# Designing a nanobody against beta-phosphoglucomutase

Target, bacterial beta-phosphoglucomutase: MPRAIGLLFDMDGVVCDNMPAHEEAWRRFFRGHGLEIDPRDFRENTMGMPTREVLRYYFKRDVSTAEAEELAASKESLYRELYLPTRAPAAGLVEFLTSARAKGHKLGLGTGSKADNVTFILDGLGLRPLFDAVVDASMVTRGKPDPETWLTLAEHLGAAPADCVVFEDSLLGEEAARRAGMAVVALATSHREDEFRHASVAVRDFRGLTPDRAAALAR

Starting nanobody, numbered sequentially along its chain: DVQLVESGGGLVQAGGSLRLSCAASGFTFNPLYEYWGRQAPGKGREWVSGIILVDGRIAYASSVKGRFTISRDNAKNTLYLQMNNLKPEDTALYYCAKITSPSDDDSGGGTRRYWGQGTQVTVSS

Predicted structure:
Amino acid sequence: MPRAIGLLFDMDGVVCDNMPAHEEAWRRFFRGHGLEIDPRDFRENTMGMPTREVLRYYFKRDVSTAEAEELAASKESLYRELYLPTRAPAAGLVEFLTSARAKGHKLGLGTGSKADNVTFILDGLGLRPLFDAVVDASMVTRGKPDPETWLTLAEHLGAAPADCVVFEDSLLGEEAARRAGMAVVALATSHREDEFRHASVAVRDFRGLTPDRAAALAR
Amino acid sequence: DVQLVESGGGLVQAGGSLRLSCAASGFTFNPLYEYWGRQAPGKGREWVSGIILVDGRIAYASSVKGRFTISRDNAKNTLYLQMNNLKPEDTALYYCAKITSPSDDDSGGGTRRYWGQGTQVTVSS
Repeated sequence: MPRAIGLLFDMDGVVCDNMPAHEEAWRRFFRGHGLEIDPRDFRENTMGMPTREVLRYYFKRDVSTAEAEELAASKESLYRELYLPTRAPAAGLVEFLTSARAKGHKLGLGTGSKADNVTFILDGLGLRPLFDAVVDASMVTRGKPDPETWLTLAEHLGAAPADCVVFEDSLLGEEAARRAGMAVVALATSHREDEFRHASVAVRDFRGLTPDRAAALAR
Repeated sequence: DVQLVESGGGLVQAGGSLRLSCAASGFTFNPLYEYWGRQAPGKGREWVSGIILVDGRIAYASSVKGRFTISRDNAKNTLYLQMNNLKPEDTALYYCAKITSPSDDDSGGGTRRYWGQGTQVTVSS
């Protein structure tokens, strides 16, 4: 029997190409607060930041965790409205996941997103039954780049970290995987390939990627 | 040579029932995952229900759970969707999809998704 590998997926920018909708949601959110943000400034100075830091950057003041959560709910509602008409799985993803399951690999989803966004994507696109375990923001105490999300997911799958491969589009998620002792496949959806420092390979989507080639990256 | 053909759509009154079929021809491959989706004008595609054939798991979207039943006739390689207590918001083009793997595909690189053209369901109030 070939060795079963833990294949661990981030949600946003990985299982769906939804980052443009998140960006537009931020633009509209800030406009509703009297701020017209420049797309170039946004990309150069806030890309990859946690929600609280994006808020601090544009509001030019400290933002408490409680206030950031309330404001984030408003932005996430805008995001879901904007993304719904074009909501779709990443190209080749469903084929990749079903083939990986047929080969006996364990599939997990680990995300910094909250349950409403997980439901919107995984249940809306029918992806949830393809995963053996899901870890969302409510199930951990520390976010990426802390390895907790990936380690918790591996534990739920019964997979050793060295037998896991993480699929990530963010630099913080890549660093979390490195700290967890896991190999990384980068999805070049939010960042250029040359921005990743630890990924073994970078792809745009799942077309042409096979479970065997991804699993070979573990160790 | 693989063709998926949906049938059983049509116009129905709210509260009514329809049964959709998705027949395949030319299949000699191992089916891995089969599902129904739908798309209404002005809305994104919405997954409705699926069967993961490797482990027999069946799942439904929350909007149809308890009203729709997915099933499969293995001998005929036909996927069904029984739709009961239909509502106007169920109006959409319903399509099936099948993920298959050739029997000689050791790497998994031969895994393919096939789509049908869809069958229209219209639910009048």

All structures and binding outcomes here are computed predictions, not assay results.

## CDR2 and CDR3

Candidate 1 is I52V/T111S. The binder's Ile52, in CDR2, rests against target Pro129 and Leu130; its Thr111, in CDR3, meets target Glu95 and Ser99. Would these replacements make a poorer binder?

Prediction: Yes, a far poorer one. No reliable pose emerges. Each replacement removes a methyl group, so lost packing is a possible cause.

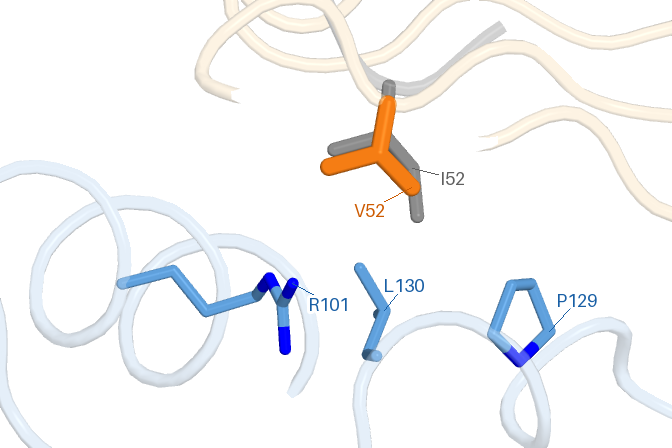
I52V beside target Arg101, Pro129 and Leu130, with the old side chain gray, the new one orange and target residues blue. Here and below, any dashes link polar atoms that lie close in one sampled model; some don't hold up in repeat predictions, and the text doesn't count them.

Candidate 2, I52V/G109D, shortens the same isoleucine and replaces binder Gly109, which grazes target Thr210. Is it better, worse or the same as the running best, still the starting design?

Prediction: Worse. Binder Val52 touches target Arg101 and Pro129 but loses Leu130, suggesting that isoleucine's reach matters. Binder Trp47 also loses its backbone hydrogen bond to target Gly124.

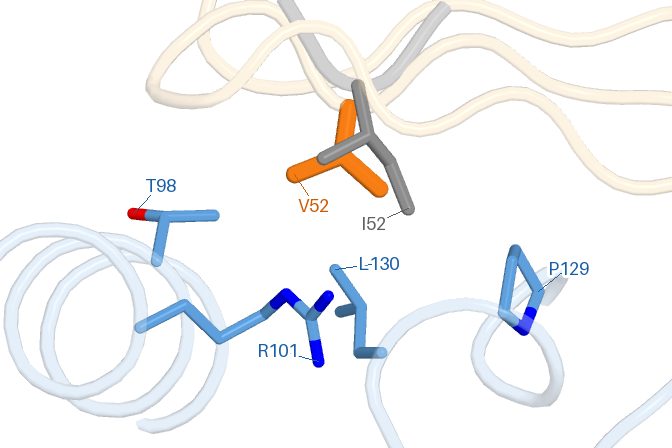
I52V among target Thr98, Arg101, Pro129 and Leu130.

Candidate 3 is R112E/R113Y. Binder Arg112 only brushes target Glu95, while binder Arg113 lies against it and forms a salt bridge. Before ordering this pair, should we expect it to hurt binding?

Prediction: Yes, binding suffers. Binder Tyr113 contacts target Val94 and Glu95 without a salt bridge, and the new glutamate finds no lasting partner. Removing positive charge beside an acidic residue probably costs attraction.

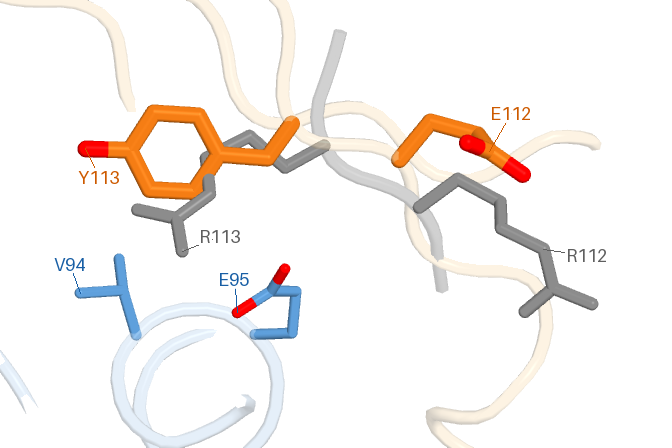
R112E/R113Y near target Val94 and Glu95.

Candidate 4 is S107R/T111S. Binder Ser107 skims target Lys103, Thr210, Pro211 and Asp212, and binder Thr111 meets target Glu95 and Ser99. Would it outcompete the running best?

Prediction: No, it would plausibly lose. The new arginine only grazes target Asp212, and the new serine keeps just Glu95. Binder Asp106 loses its backbone hydrogen bond to target Lys103, so the loop may sit more loosely.

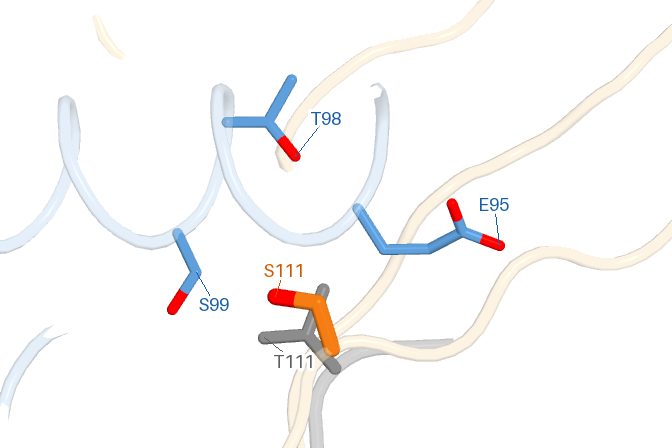
T111S beside target Glu95, Thr98 and Ser99.

Candidate 5 is T100G/G109D. Binder Thr100 has no stable target contact, and binder Gly109 brushes target Thr210. Is complex formation favored or disfavored?

Prediction: Neither; it is about the same. Both positions make much the same contact as before. Binder Arg57 gains a hydrogen bond to the backbone of target Phe131 and a salt bridge to Asp132, while binder Ile99 loses packing against target Glu95, perhaps an even trade.

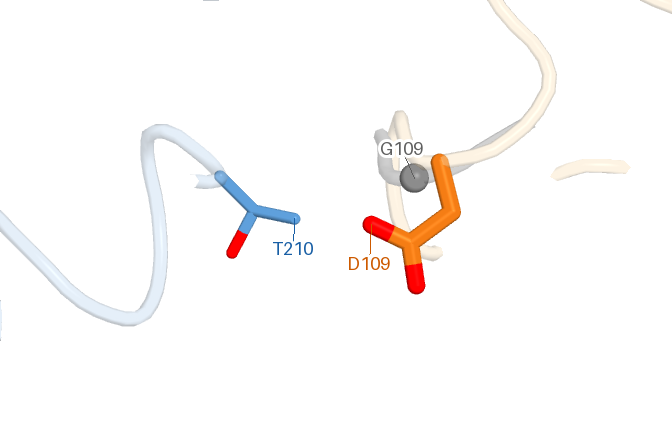
G109D next to target Thr210.

Candidate 6, I52V/V54A, trims binder Ile52, over target Pro129 and Leu130, and binder Val54, against target Ala102. True or false: binding changes very little?

Prediction: False; it deteriorates sharply. The binder cannot be placed with confidence. Shrinking two nearby hydrophobic side chains may leave CDR2 with too little grip.

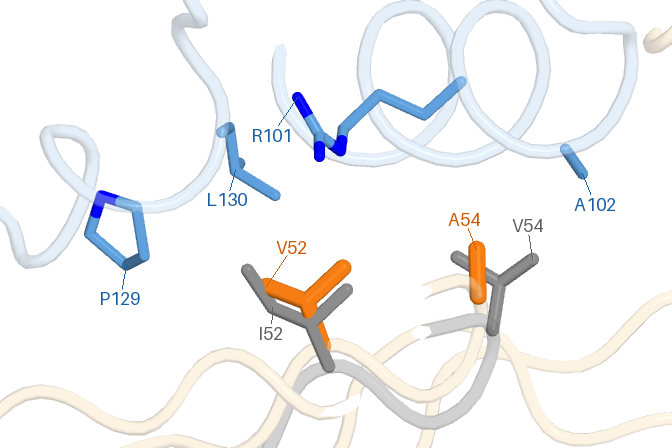
I52V/V54A with target Arg101, Ala102, Pro129 and Leu130.

## Along the target helix around Val94 and Thr98

Candidate 7 is Y33F/V54Y. Binder Tyr33, in CDR1, nestles against target Val94, Thr98 and Leu130 and hydrogen-bonds to the Gly126 backbone. Binder Val54 meets target Ala102. Suppose both are replaced: is the binder poorer?

Prediction: Yes, much poorer. There is no dependable pose to inspect. Phenylalanine lacks the hydrogen-bonding hydroxyl, and tyrosine may crowd position 54; either could be responsible.

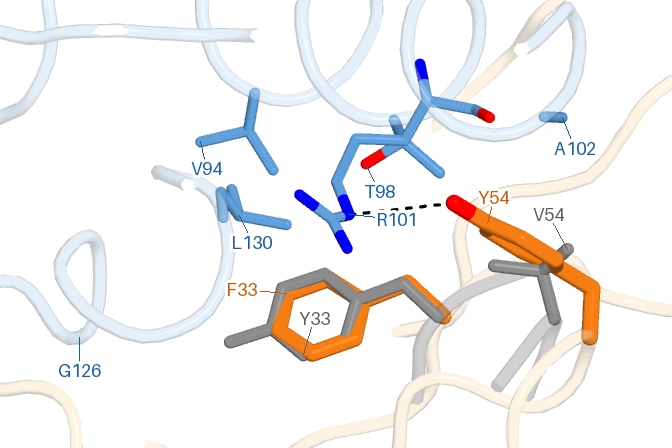
Y33F/V54Y with target Val94, Thr98, Ala102 and Gly126.

Candidate 8 is G108T/T111R. Binder Gly108 lightly touches target Ser99 and Lys103, while binder Thr111 sits against target Glu95 and Ser99. Is this better, worse or the same as the running best?

Prediction: Worse. The binder docks differently, its Arg111 hydrogen-bonding to the backbones of target Ala137 and Val140 and leaning on Thr141. Binder Thr108 makes no consistent contact. The larger side chains may fit the original site poorly.

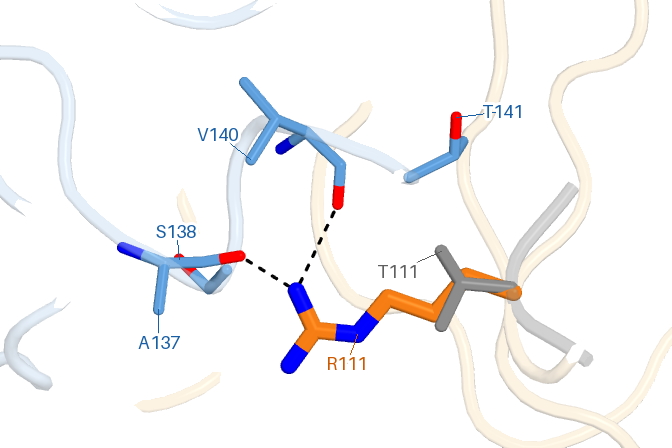
T111R near target Ala137, Val140 and Thr141, with the earlier binder overlaid on the candidate's pose.

Candidate 9, Y33T/I99S, replaces the well-connected binder Tyr33 along with Ile99, which contacts target Val94 and Glu95. Before it goes on the order sheet, does it hurt binding?

Prediction: Yes, severely. No convincing pose is found. Two small polar residues probably cannot cover the hydrophobic surface around target Val94.

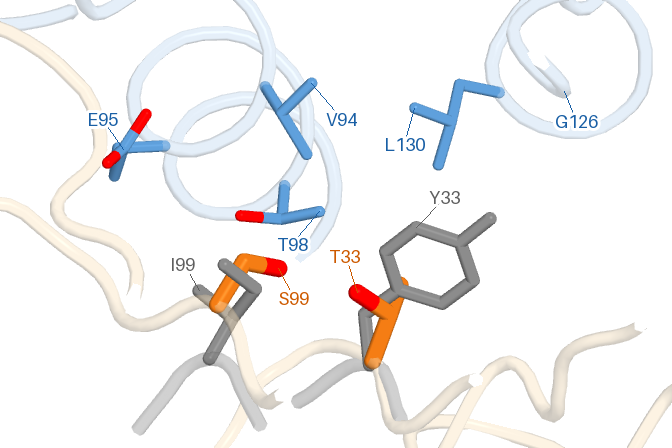
Y33T/I99S laid onto the earlier pose, beside target Val94, Glu95, Thr98 and Leu130.

Candidate 10 is I99V/G109D. Binder Ile99 lies against target Val94 and Glu95, and binder Gly109 grazes target Thr210. Would it outcompete the running best?

Prediction: Yes, plausibly. Binder Val99 lightly touches target Val94, Glu95 and Thr98, binder Asp109 settles against target Thr210, and binder Arg45 gains a backbone hydrogen bond to target Arg87. Valine may let the loop reseat, though neither replacement is tested alone. Both carry forward into the new running best.

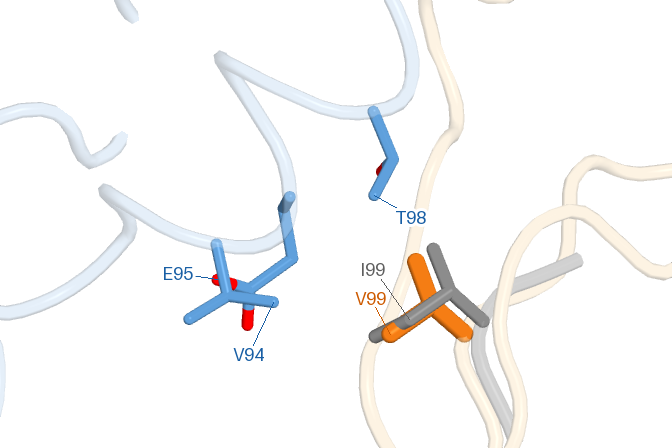
I99V beside target Val94, Glu95 and Thr98.

## Around target Pro129 and Glu95

Candidate 11 is L32Q/R57L. Binder Leu32 rests on target Thr98. Binder Arg57 hydrogen-bonds to the backbone of target Pro129, close to the target's similarly charged Arg101. Does the pair favor or disfavor the complex?

Prediction: It strongly disfavors it. No trustworthy pose results. Losing a hydrophobic contact and a hydrogen-bond donor may outweigh any relief from charge repulsion.

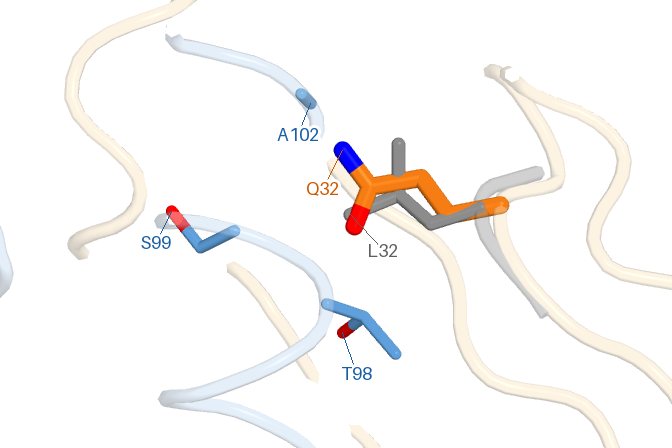
L32Q near target Thr98, Ser99 and Ala102.

Candidate 12 is T111N/R113K. Both binder residues touch target Glu95, with the arginine forming the salt bridge and also reaching target Val94. True or false: binding stays close to that of the running best?

Prediction: False; it becomes far worse. The pose shifts, taking binder Asn111 to target Ala137, Val140 and Thr141, while binder Lys113 skims target Thr141 and Glu148. Keeping a positive charge is apparently not enough in this pairing.

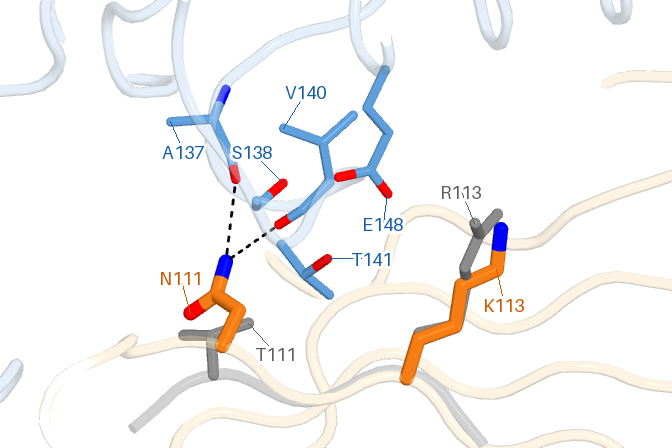
T111N/R113K near target Ala137, Val140, Thr141 and Glu148, with the earlier binder overlaid on the candidate's pose.

Candidate 13, D109Y/T111N, replaces binder Asp109, against target Thr210, and binder Thr111, against target Glu95. With both in place, would the binder be poorer?

Prediction: Yes, poorer. The pose changes again. Binder Tyr109 has no steady partner, and binder Asn111 hydrogen-bonds to the backbones of target Ala137 and Val140. Those bonds seem not to compensate for leaving the original arrangement.

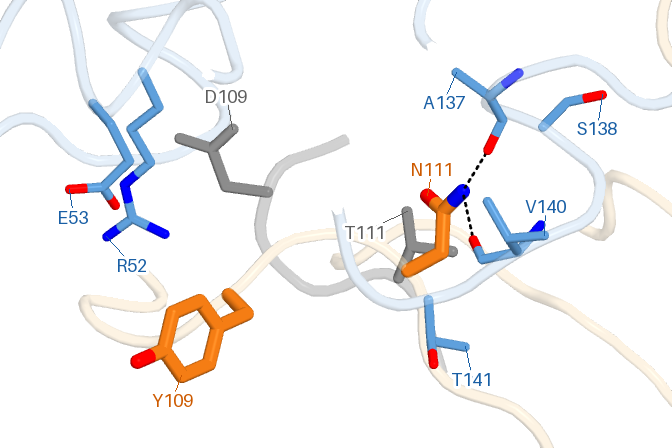
D109Y/T111N near target Arg52, Glu53, Ala137 and Val140, with the earlier binder overlaid on the candidate's pose.

Candidate 14 is Y33H/V54I. Binder Tyr33 covers target Val94, Thr98 and Leu130, and binder Val54 touches target Ala102. Is it better, worse or the same?

Prediction: Far worse. With no credible pose, the cause is uncertain. Histidine may be too polar for this patch, or isoleucine too bulky at position 54.

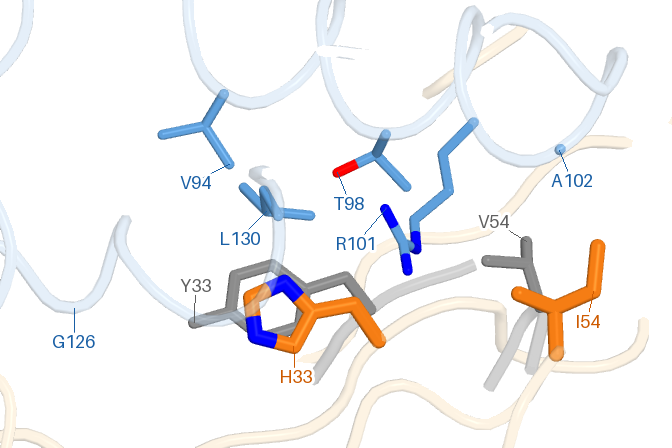
Y33H/V54I with target Val94, Thr98, Ala102 and Leu130.

Candidate 15 is R57K/T111A. Binder Arg57 bonds to the backbone of target Pro129 near target Arg101, and binder Thr111 contacts target Glu95. Before ordering, should we expect binding to suffer?

Prediction: No, the pair helps. Binder Lys57 keeps the hydrogen bond and lies against target Pro129, without the close approach to Arg101. Binder Ala111 only brushes target Glu95 and Ser99. Reduced repulsion is a plausible reason, although alanine may contribute too. Both replacements join the running best.

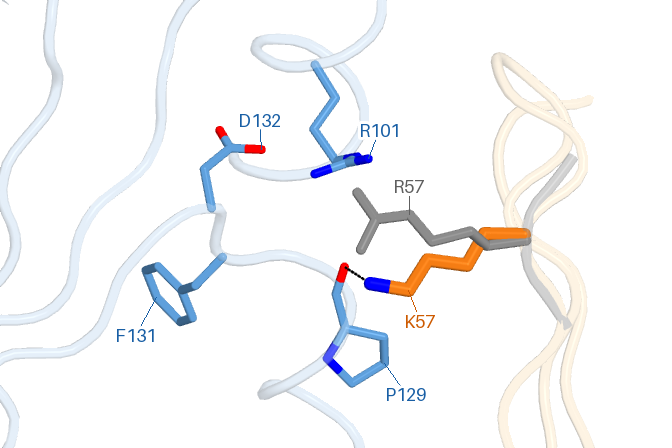
R57K among target Arg101, Pro129, Phe131 and Asp132.

Candidate 16 is A59M/R113N. Binder Ala59 sits on target Pro129, while binder Arg113 contacts target Val94 and pairs with Glu95. Would it outcompete the running best?

Prediction: No, it would plausibly lose by a wide margin. The pose is unresolved. Asparagine cannot form the salt bridge, and methionine may overfill alanine's space.

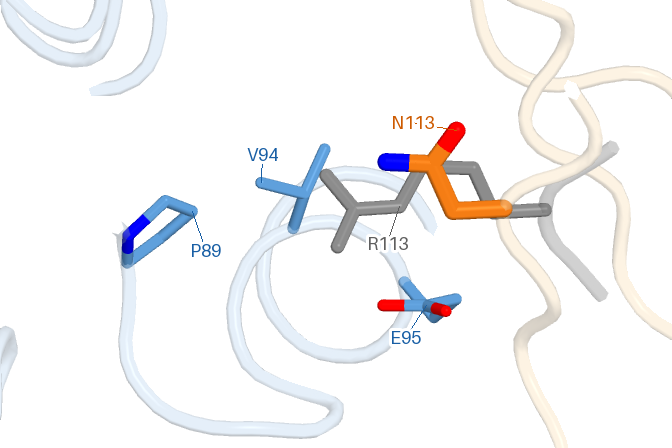
R113N laid onto the earlier pose, beside target Pro89, Val94 and Glu95.

Candidate 17 is Y33L/S107Y. Binder Tyr33 touches target Val94 and Thr98 and bonds to the Gly126 backbone; binder Ser107 skims target Ser99, Lys103 and Asp212. Is complex formation favored or disfavored?

Prediction: Neither; it is essentially unchanged. Binder Leu33 retains only target Thr98, while binder Tyr107 gains a backbone hydrogen bond with target Ser99, possibly offsetting the loss. Neither replacement is kept.

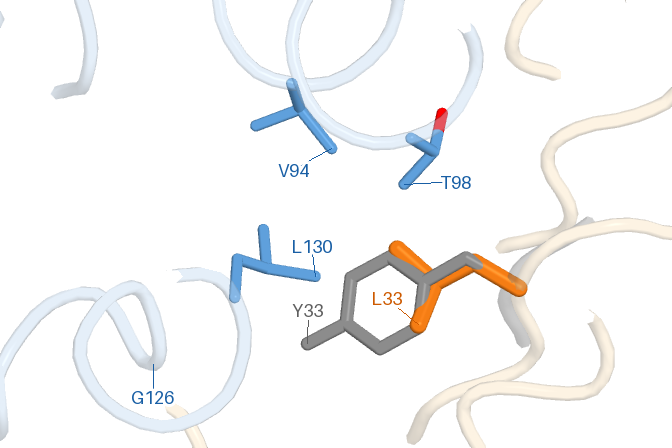
Y33L beside target Val94, Thr98, Gly126 and Leu130.

## The whole interface

The overall best is candidate 15, which carries R57K/I99V/G109D/T111A. Its interface is confidently modelled, and it is predicted to bind far better than the start.

Final sequence: DVQLVESGGGLVQAGGSLRLSCAASGFTFNPLYEYWGRQAPGKGREWVSGIILVDGKIAYASSVKGRFTISRDNAKNTLYLQMNNLKPEDTALYYCAKVTSPSDDDSGDGARRYWGQGTQVTVSS

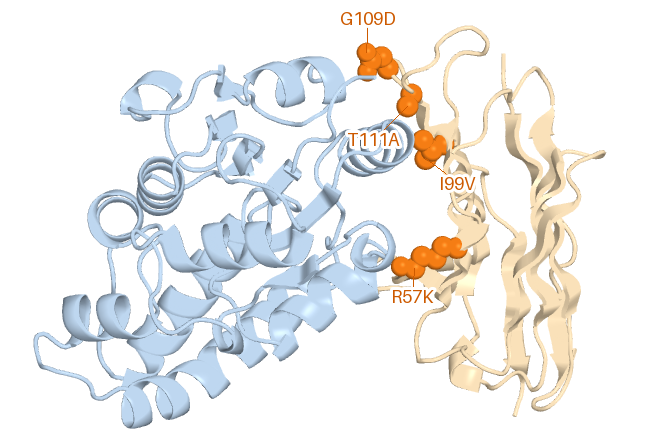
The final complex, with the target pale blue, the binder pale orange and the side chains of R57K/I99V/G109D/T111A as orange spheres.

Replacements are always tried in pairs, so preferences at single positions remain inferences. The predictions favor hydrophobic coverage: binder Leu32 and Tyr33 around target Thr98 and Val94, binder Ile52 and a small Ala59 at target Pro129, and binder Val54 at target Ala102. Leucine is tolerated at binder position 33, at least alongside Tyr107.

Polar anchors surround that packing. Binder Arg113 pairs with target Glu95, and binder Lys57 donates a hydrogen bond to the target's Pro129 backbone. The binder's Asp55 and Trp47, never replaced, respectively supply a salt bridge to target Arg101 and a backbone hydrogen bond to target Gly124. In CDR3, the favored combination is a compact Val99, Asp109 against target Thr210, and a small Ala111.

The predictions argue against shortening binder Ile52, resizing Val54, putting threonine or histidine at 33, or giving up Arg113. They also discourage arginine or asparagine at 111, which each time accompanies a different pose and weaker predicted binding.